# Mutating an antibody against an ArsR-family regulator

The target is an ArsR-family transcription regulator from Lactobacillaceae.

Target sequence: MENEMDHEMIVKRLAELMPPTDELSRITAIFKALGDPTRARIIYALAVSKLSVGELATGLALTQSNVSHQLTVLKQLKLVVGTRNGRNVHYQLADKHIISIFQQVAAHAEEADN

Starting antibody Fv, numbered sequentially along each chain: VH: DVQLQESGPSLVKPSQTLSLTCSVTGDSITLFQWSWIRKFPGNRLEYMGFVNALGTPSYNPSLKSRISITRDTSKNQYYLDLNSVTTEDTATYYCANGIMEYWGQGTLVTVSA VL: DIVLTQSPATLSVTPGNSVSLSCRASQSVGQLVHWYQQKSHESPRLLIKYVKFLDSGIPSRFSGSGSGTDFTLSINSVETEDFGMYFCQQVFQRHSTFGGGTKLEIK

The two are predicted to dock like this:
């Protein structure tokens, strides 16, 4: 009797706590994008300075077409912004939140090794 | 474009702390990495360390017990503190952006009794 | 630490001639090398990023090549304004290192 009332309240509470489906979809799309090693390396490089496709490609030992594709994915998720400077577009992170995520995950991984 | 300027004392006594400020104009320091470099007499350059986009520093291991790099995003400045200096710390000190494309003009700091 | 050895230590050249400056790394750094010029009483000036990308405003007479451990800065038809110190830098490590420099001077 008490367990059935508690169970029904818990189930109702969980439904109220869930973010809207479209918000959750946006969140998971960002995590999926961040789970890619190439995109992660691009994010770390852009946390240092504004960089062009050519600079990223050379610095990360990637083709320019691969880097350009990855930046398109990141830009669609609003994780990077591009600014034209003459003939080149220079990219930067949209904000510091994304690098904070990687920092927290790295800290967690170090704790697990102990 | 981005401009950097070092400021601080030109003369520091041995065992004291050398403290320098880098003032940045033309862009916000908040989303990027910022560096300190020094040039010794005899033209040797040494990378000292950086502060990253989250305000987390990373230091050259040769300096790690004596160096502190911090920032103040509200002033758009970042700082170098070098403790327990000796005459071997006499150098021209530069601040620079993350890929060292933009450098300050440099400030000579002499460590002398 | 990765040691960068620059040679020659001093290079004397008559304006109008071309020169090449060498930078050799103690281990592979891929293409993660930059080149700087420093004239007397001035700050270092970034010339070339990632082996071959000229920084904004750098004359096209400067060029770079190399990969792995061997890197070259070339100046085609040296001008009088080019005399000074040249440094290579590896950016493979988190805390980079610089070469000892090559002094380019008038012959």

All structures and binding changes here were predicted by a computational model, not measured.

## Trial 1

Heavy L54D/T56Y left predicted binding about level with the starting design, which remained the incumbent. In CDR-H2, L54 had rested against target K96, I99, S100 and Q103, whereas the shorter, charged aspartate reached only Q103. Y56 found no lasting partner. The contacts did not explain why this loss cost so little.

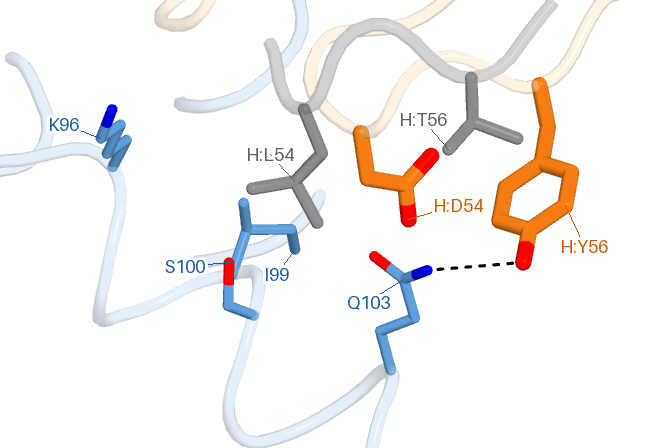
Heavy L54D/T56Y near target K96, I99, S100 and Q103, with old side chains gray, new ones orange and target residues blue. Here and below, any dashes link polar atoms that lie close in one sampled model; a bond that most other predictions lack is treated as absent in the text.

## Trial 2

Heavy T30S/L31M strengthened predicted binding and became the incumbent. Flexible methionine kept this CDR-H1 position's contacts with target D95 and K96 and added hydrophobic L93, while S30 grazed target K96 and I99. Heavy R71 also ceased to sit near the like-charged target K96. Better packing and less repulsion may both have helped.

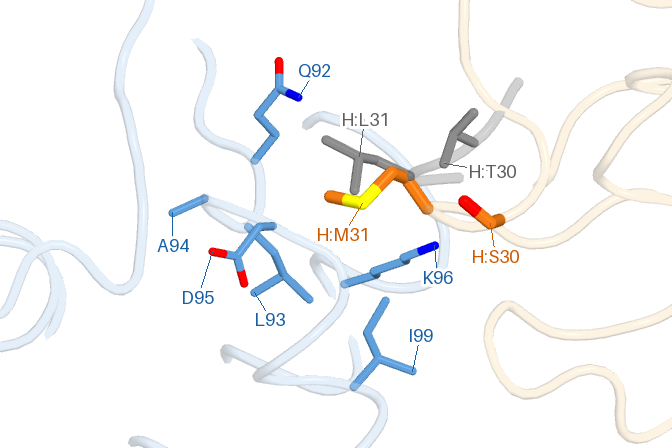
Heavy T30S/L31M beside target L93, D95, K96 and I99.

## Trial 3

With heavy L54V and light F53L, predicted binding hardly moved, and neither was kept. The shorter valine retained target Q103 but lost I99. In CDR-L2, leucine exchanged the ring's contact with target G54 for one with E55.

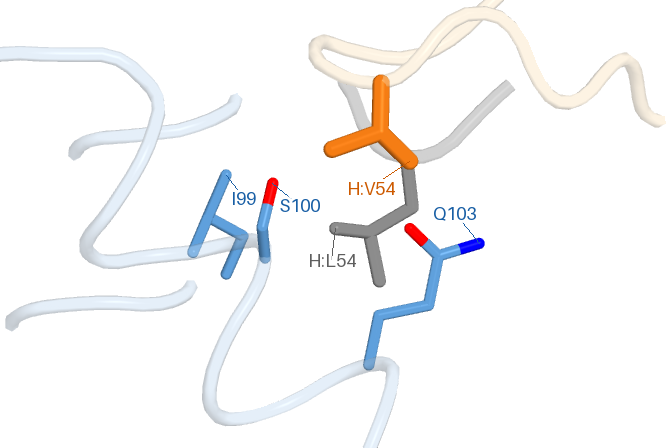
Heavy L54V near target I99, S100 and Q103.

## Trial 4

Heavy P57L gave stronger predicted binding and was carried forward. Neither residue made steady contact with the target, but heavy L54 gained packing against target Y44 and a backbone hydrogen bond to Q103, and light F53 reached target E55. Removing the rigid proline may have let CDR-H2 settle more favorably.

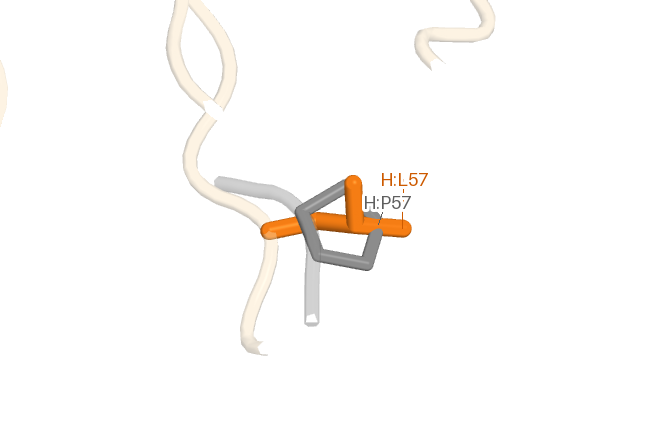
Heavy P57L, with no target residue close enough to draw.

## Trial 5

Predicted binding was essentially unchanged by heavy F32Y/L54F, so the incumbent stayed. Y32 still lay along target V48, S49 and K50 but lost Q92. F54 added target A47 to leucine's partners, while heavy A53 lost that same contact and the backbone bond to target Q103 disappeared. Gains and losses may have cancelled.

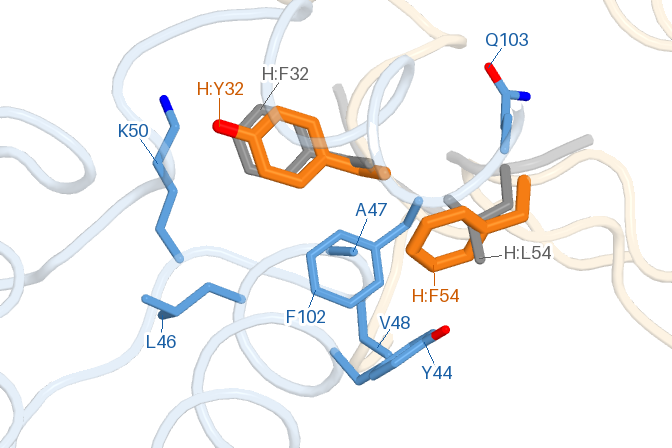
Heavy F32Y/L54F among target Y44, A47, V48, K50, F102 and Q103.

## Trial 6

Heavy S28D/I99L made little difference to predicted binding and was set aside. Where S28 had lacked a partner, aspartate formed a salt bridge with target K96. In CDR-H3, leucine touched target S49 and L51 as isoleucine had, and heavy E101 gained a hydrogen bond to target S49.

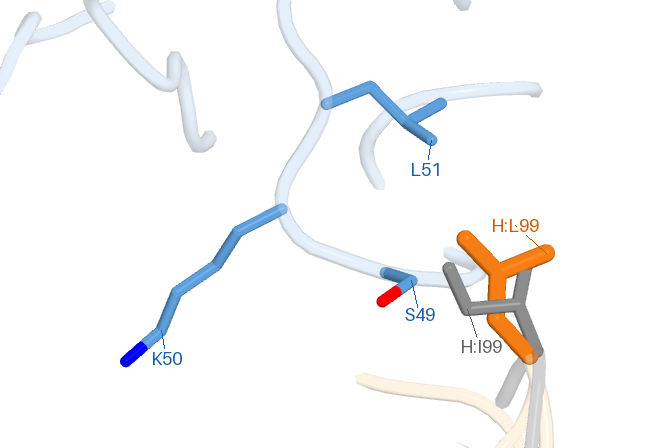
Heavy I99L beside target S49, K50 and L51.

## Trial 7

Heavy I99L alone weakened predicted binding and was dropped. Its partners were unchanged and the heavy E101 bond appeared again, so the contacts offered no explanation. The comparison with trial 6 suggested that S28D, with its salt bridge, had offset a penalty from leucine.

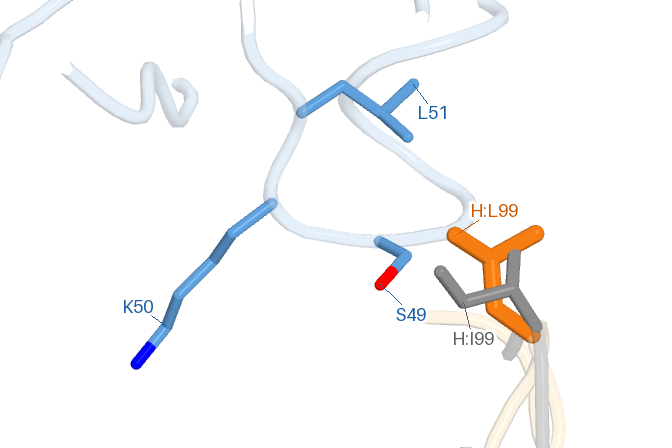
Heavy I99L next to target S49, K50 and L51.

## Trial 8

Predicted binding was weaker with heavy F32Y and light Y50I, and both were discarded. The Y32 hydroxyl hydrogen-bonded to target Q92, but light I50 lost the ring's contact with target G59, keeping E55 and T58. Heavy L54 also lost its backbone bond. A broad ring may cover this helix better, although Y50I was not tested alone.

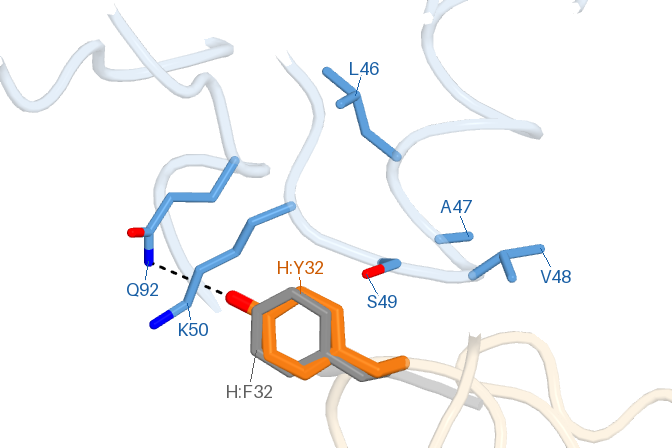
Heavy F32Y near target V48, S49, K50 and Q92.

## Trial 9

Heavy W34S/N52F became the incumbent, with stronger predicted binding. N52 had made no steady contact, whereas phenylalanine lay against target Y44, A47 and V48, a nonpolar patch suited to a ring. Hydrogen bonds also appeared from heavy E101 to target S49 and from light S56 to target N85. Position 34 had no lasting contact either way, but an indirect contribution remained possible.

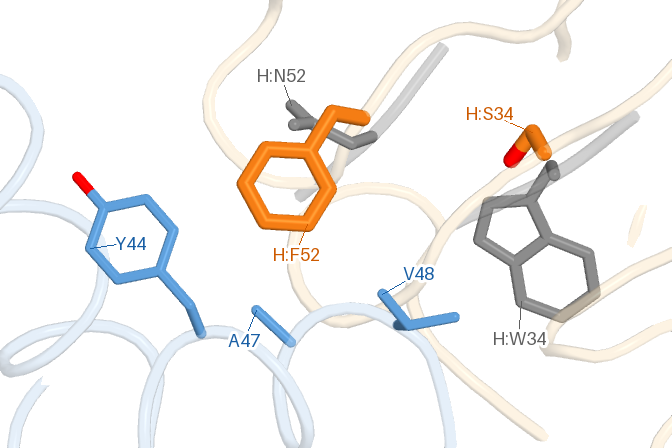
Heavy W34S/N52F with target Y44, A47 and V48.

## Trial 10

Heavy F52N/I99L led to weaker predicted binding and was not kept. The restored asparagine only brushed target A47, and heavy D27 lost its salt bridge to target K50, although L99 added target V48 and L51. Because I99L had already been unfavorable alone, the decline could not be assigned to losing the ring.

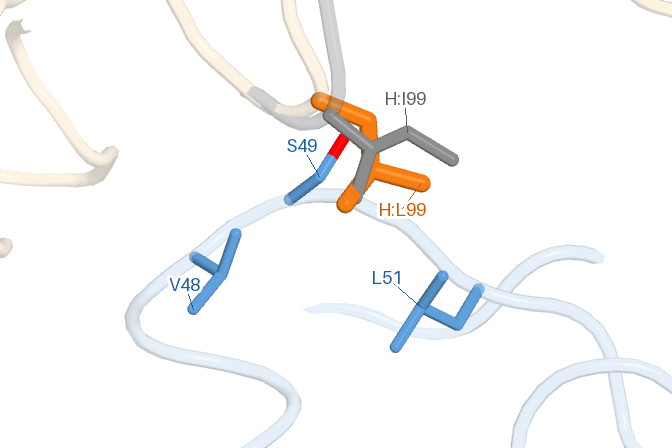
Heavy I99L beside target V48, S49 and L51.

## Trial 11

Predicted binding became far weaker with heavy G55F, leaving the incumbent in place. Glycine had just skimmed target Q103. The ring reached target Y44 and A106, but heavy L54 lost both its packing and its hydrogen bond with Q103, which now bonded to the heavy A53 backbone. The loop probably depended on glycine's small size or backbone freedom.

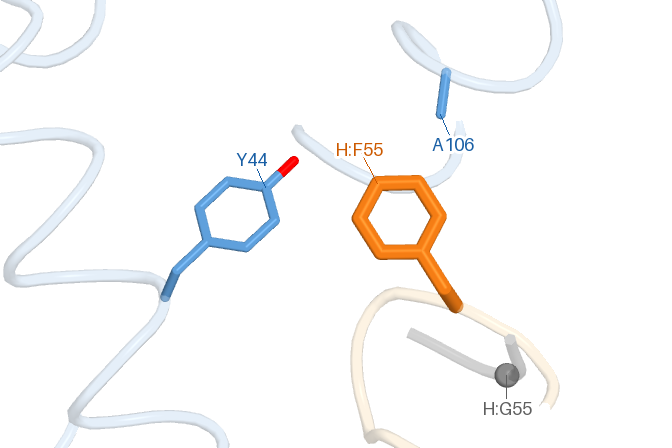
Heavy G55F near target Y44 and A106, with the old binder laid onto the new pose.

## Trial 12

Heavy F32Y/L54A was passed over after weakening predicted binding. Y32 again hydrogen-bonded to target Q92, but alanine gave up leucine's contacts with target Y44, I99 and F102 and scarcely reached Q103. Lost hydrophobic packing was the likely cost. Smaller residues had been tolerated here earlier, but before L54 had engaged Y44.

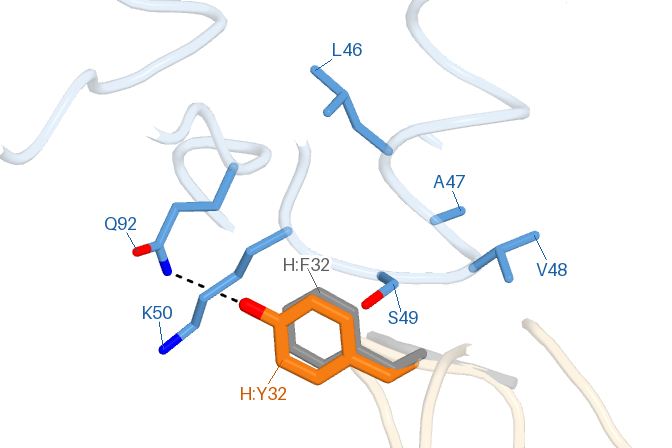
Heavy F32Y alongside target V48, S49, K50 and Q92.

## Trial 13

With heavy F52R/G98E, predicted binding was weaker, and the incumbent stood. Glycine had only grazed the target, whereas E98 formed hydrogen bonds with target S49 and K50 and a salt bridge to K50. Arginine, however, kept only V48 of the nonpolar patch, and heavy Q33, L54 and E101 lost hydrogen bonds. The new polar contacts apparently could not compensate.

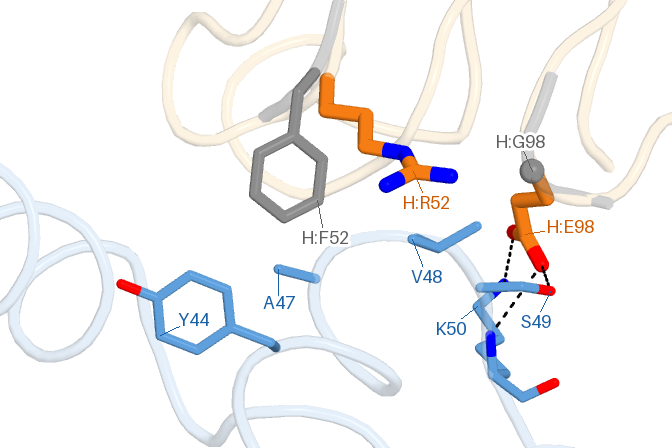
Heavy F52R/G98E near target Y44, A47, V48, S49 and K50.

## Trial 14

Heavy M31V/Q33K produced far weaker predicted binding and was rejected. The short valine retained target K96 but lost L93 and D95. K33 still touched target V48, but Q33's backbone-to-backbone hydrogen bonds with target A47 and V48 were gone. Since lysine offers the same backbone groups, their loss suggested a displaced loop, which either mutation could have caused.

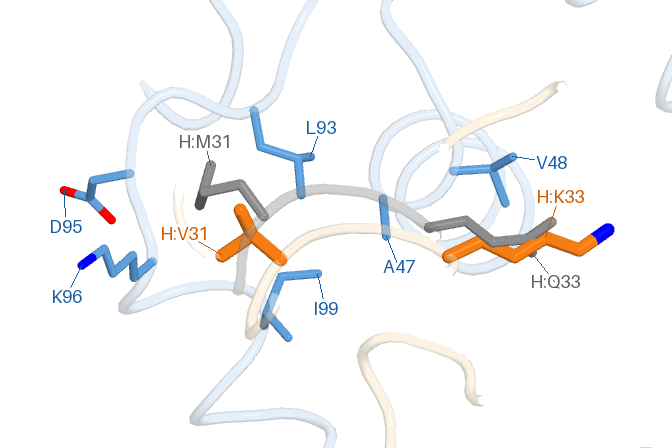
Heavy M31V/Q33K with target A47, V48, L93, D95 and K96.

## Trial 15

Heavy D27E/L54F held predicted binding roughly steady and was not adopted. The longer glutamate preserved the salt bridge to target K50. F54 retained leucine's contacts, including the backbone bond, and added target A47. Both positions seemed to tolerate a larger residue of similar chemistry.

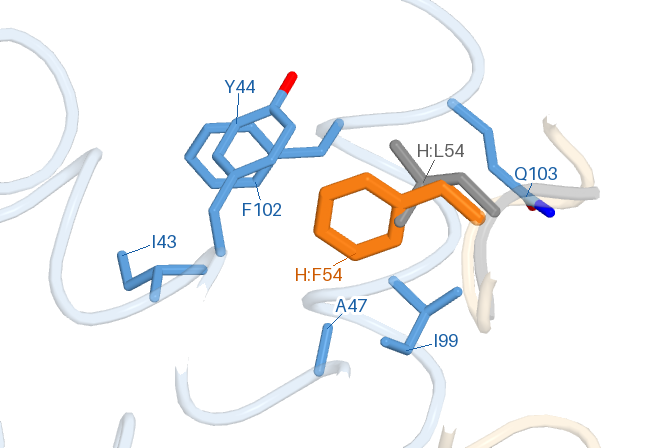
Heavy L54F among target Y44, A47, I99, F102 and Q103.

## Trial 16

There was no clear change in predicted binding with heavy F52S/I99S, so the incumbent remained. S52 lost the ring's contacts with target Y44, A47 and V48, while S99 replaced packing against target S49 with a hydrogen bond. That bond may have compensated, or F52 may have mattered less than its contacts implied.

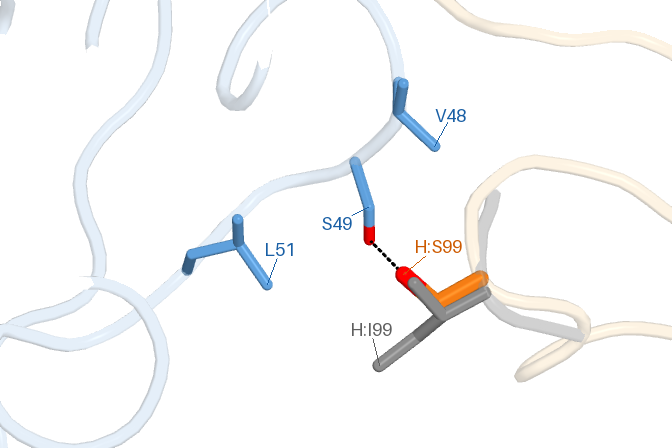
Heavy I99S near target V48, S49 and L51.

## Trial 17

Heavy Q33W with light F53K made predicted binding far weaker, and neither was retained. The complex could not be modelled reliably, so the new contacts were unknown. Bulky tryptophan may have disrupted the backbone pairing with target A47 and V48, while lysine removed a ring that had covered target G54 and E55.

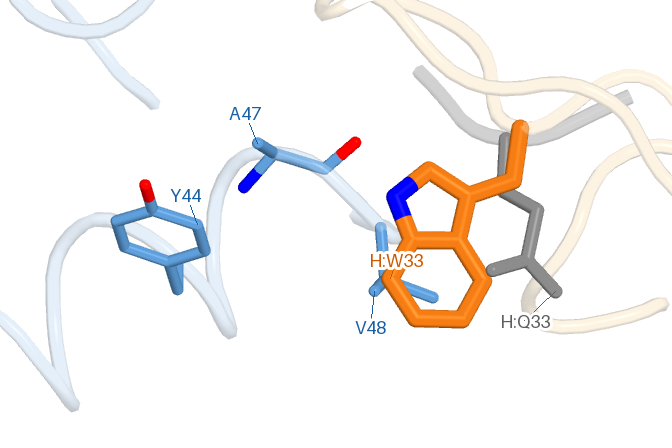
Heavy Q33W near target Y44, A47 and V48, with the variant laid onto the earlier design's pose.

## Trial 18

Predicted binding was stronger with heavy S28D/F32Y, which became the incumbent. Aspartate turned a glancing contact with target K96 into a salt bridge. Y32 stayed against target V48, S49 and K50 but lost Q92. Trials 6 and 7 pointed to S28D as the likelier contributor, although this pair was not separated.

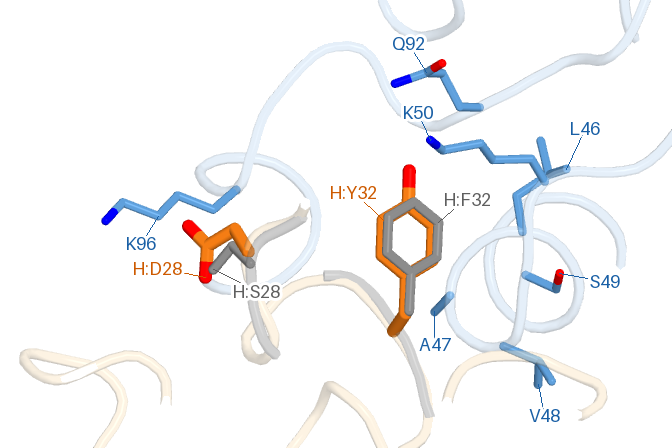
Heavy S28D/F32Y with target V48, S49, K50, Q92 and K96.

## The final design

The best design carried heavy S28D/T30S/L31M/F32Y/W34S/N52F/P57L and the original light chain. Its predicted binding was far stronger than at the start, and its interface was modelled with confidence.

Final sequence: VH: DVQLQESGPSLVKPSQTLSLTCSVTGDDISMYQSSWIRKFPGNRLEYMGFVFALGTLSYNPSLKSRISITRDTSKNQYYLDLNSVTTEDTATYYCANGIMEYWGQGTLVTVSA VL: DIVLTQSPATLSVTPGNSVSLSCRASQSVGQLVHWYQQKSHESPRLLIKYVKFLDSGIPSRFSGSGSGTDFTLSINSVETEDFGMYFCQQVFQRHSTFGGGTKLEIK

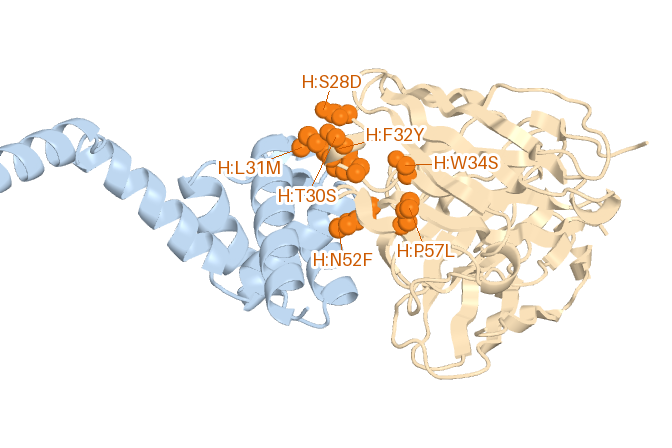
The whole final complex, with the target pale blue, the binder pale orange and side chains that differ from the start as orange spheres.

## What this target wants

The predictions favor a heavy chain anchored on target A47 to K50, with Q33 pairing backbone to backbone and an aromatic ring at heavy 32. Acidic residues at heavy 27 and 28 suit target K50 and K96, and methionine at heavy 31 reaches target L93.

Target Y44, I99, F102 and Q103 suit leucine or phenylalanine at heavy 54, with neighboring G55 preserved and leucine rather than proline at 57. Phenylalanine at heavy 52 covers the adjoining nonpolar patch, though it may be replaceable. On the light chain, the favored design keeps K49 paired with target E55 and rings at 50 and 53 along the helix from target G54 to G59.

The predictions argue against bulk at heavy 55 and leucine at heavy 99. Less certainly, because these came in pairs, they disfavor replacing heavy Q33, shortening heavy 31 or 54, placing arginine at heavy 52 and removing the light-chain rings at 50 or, for lysine, at 53. New contacts were often not enough when established backbone hydrogen bonds were lost.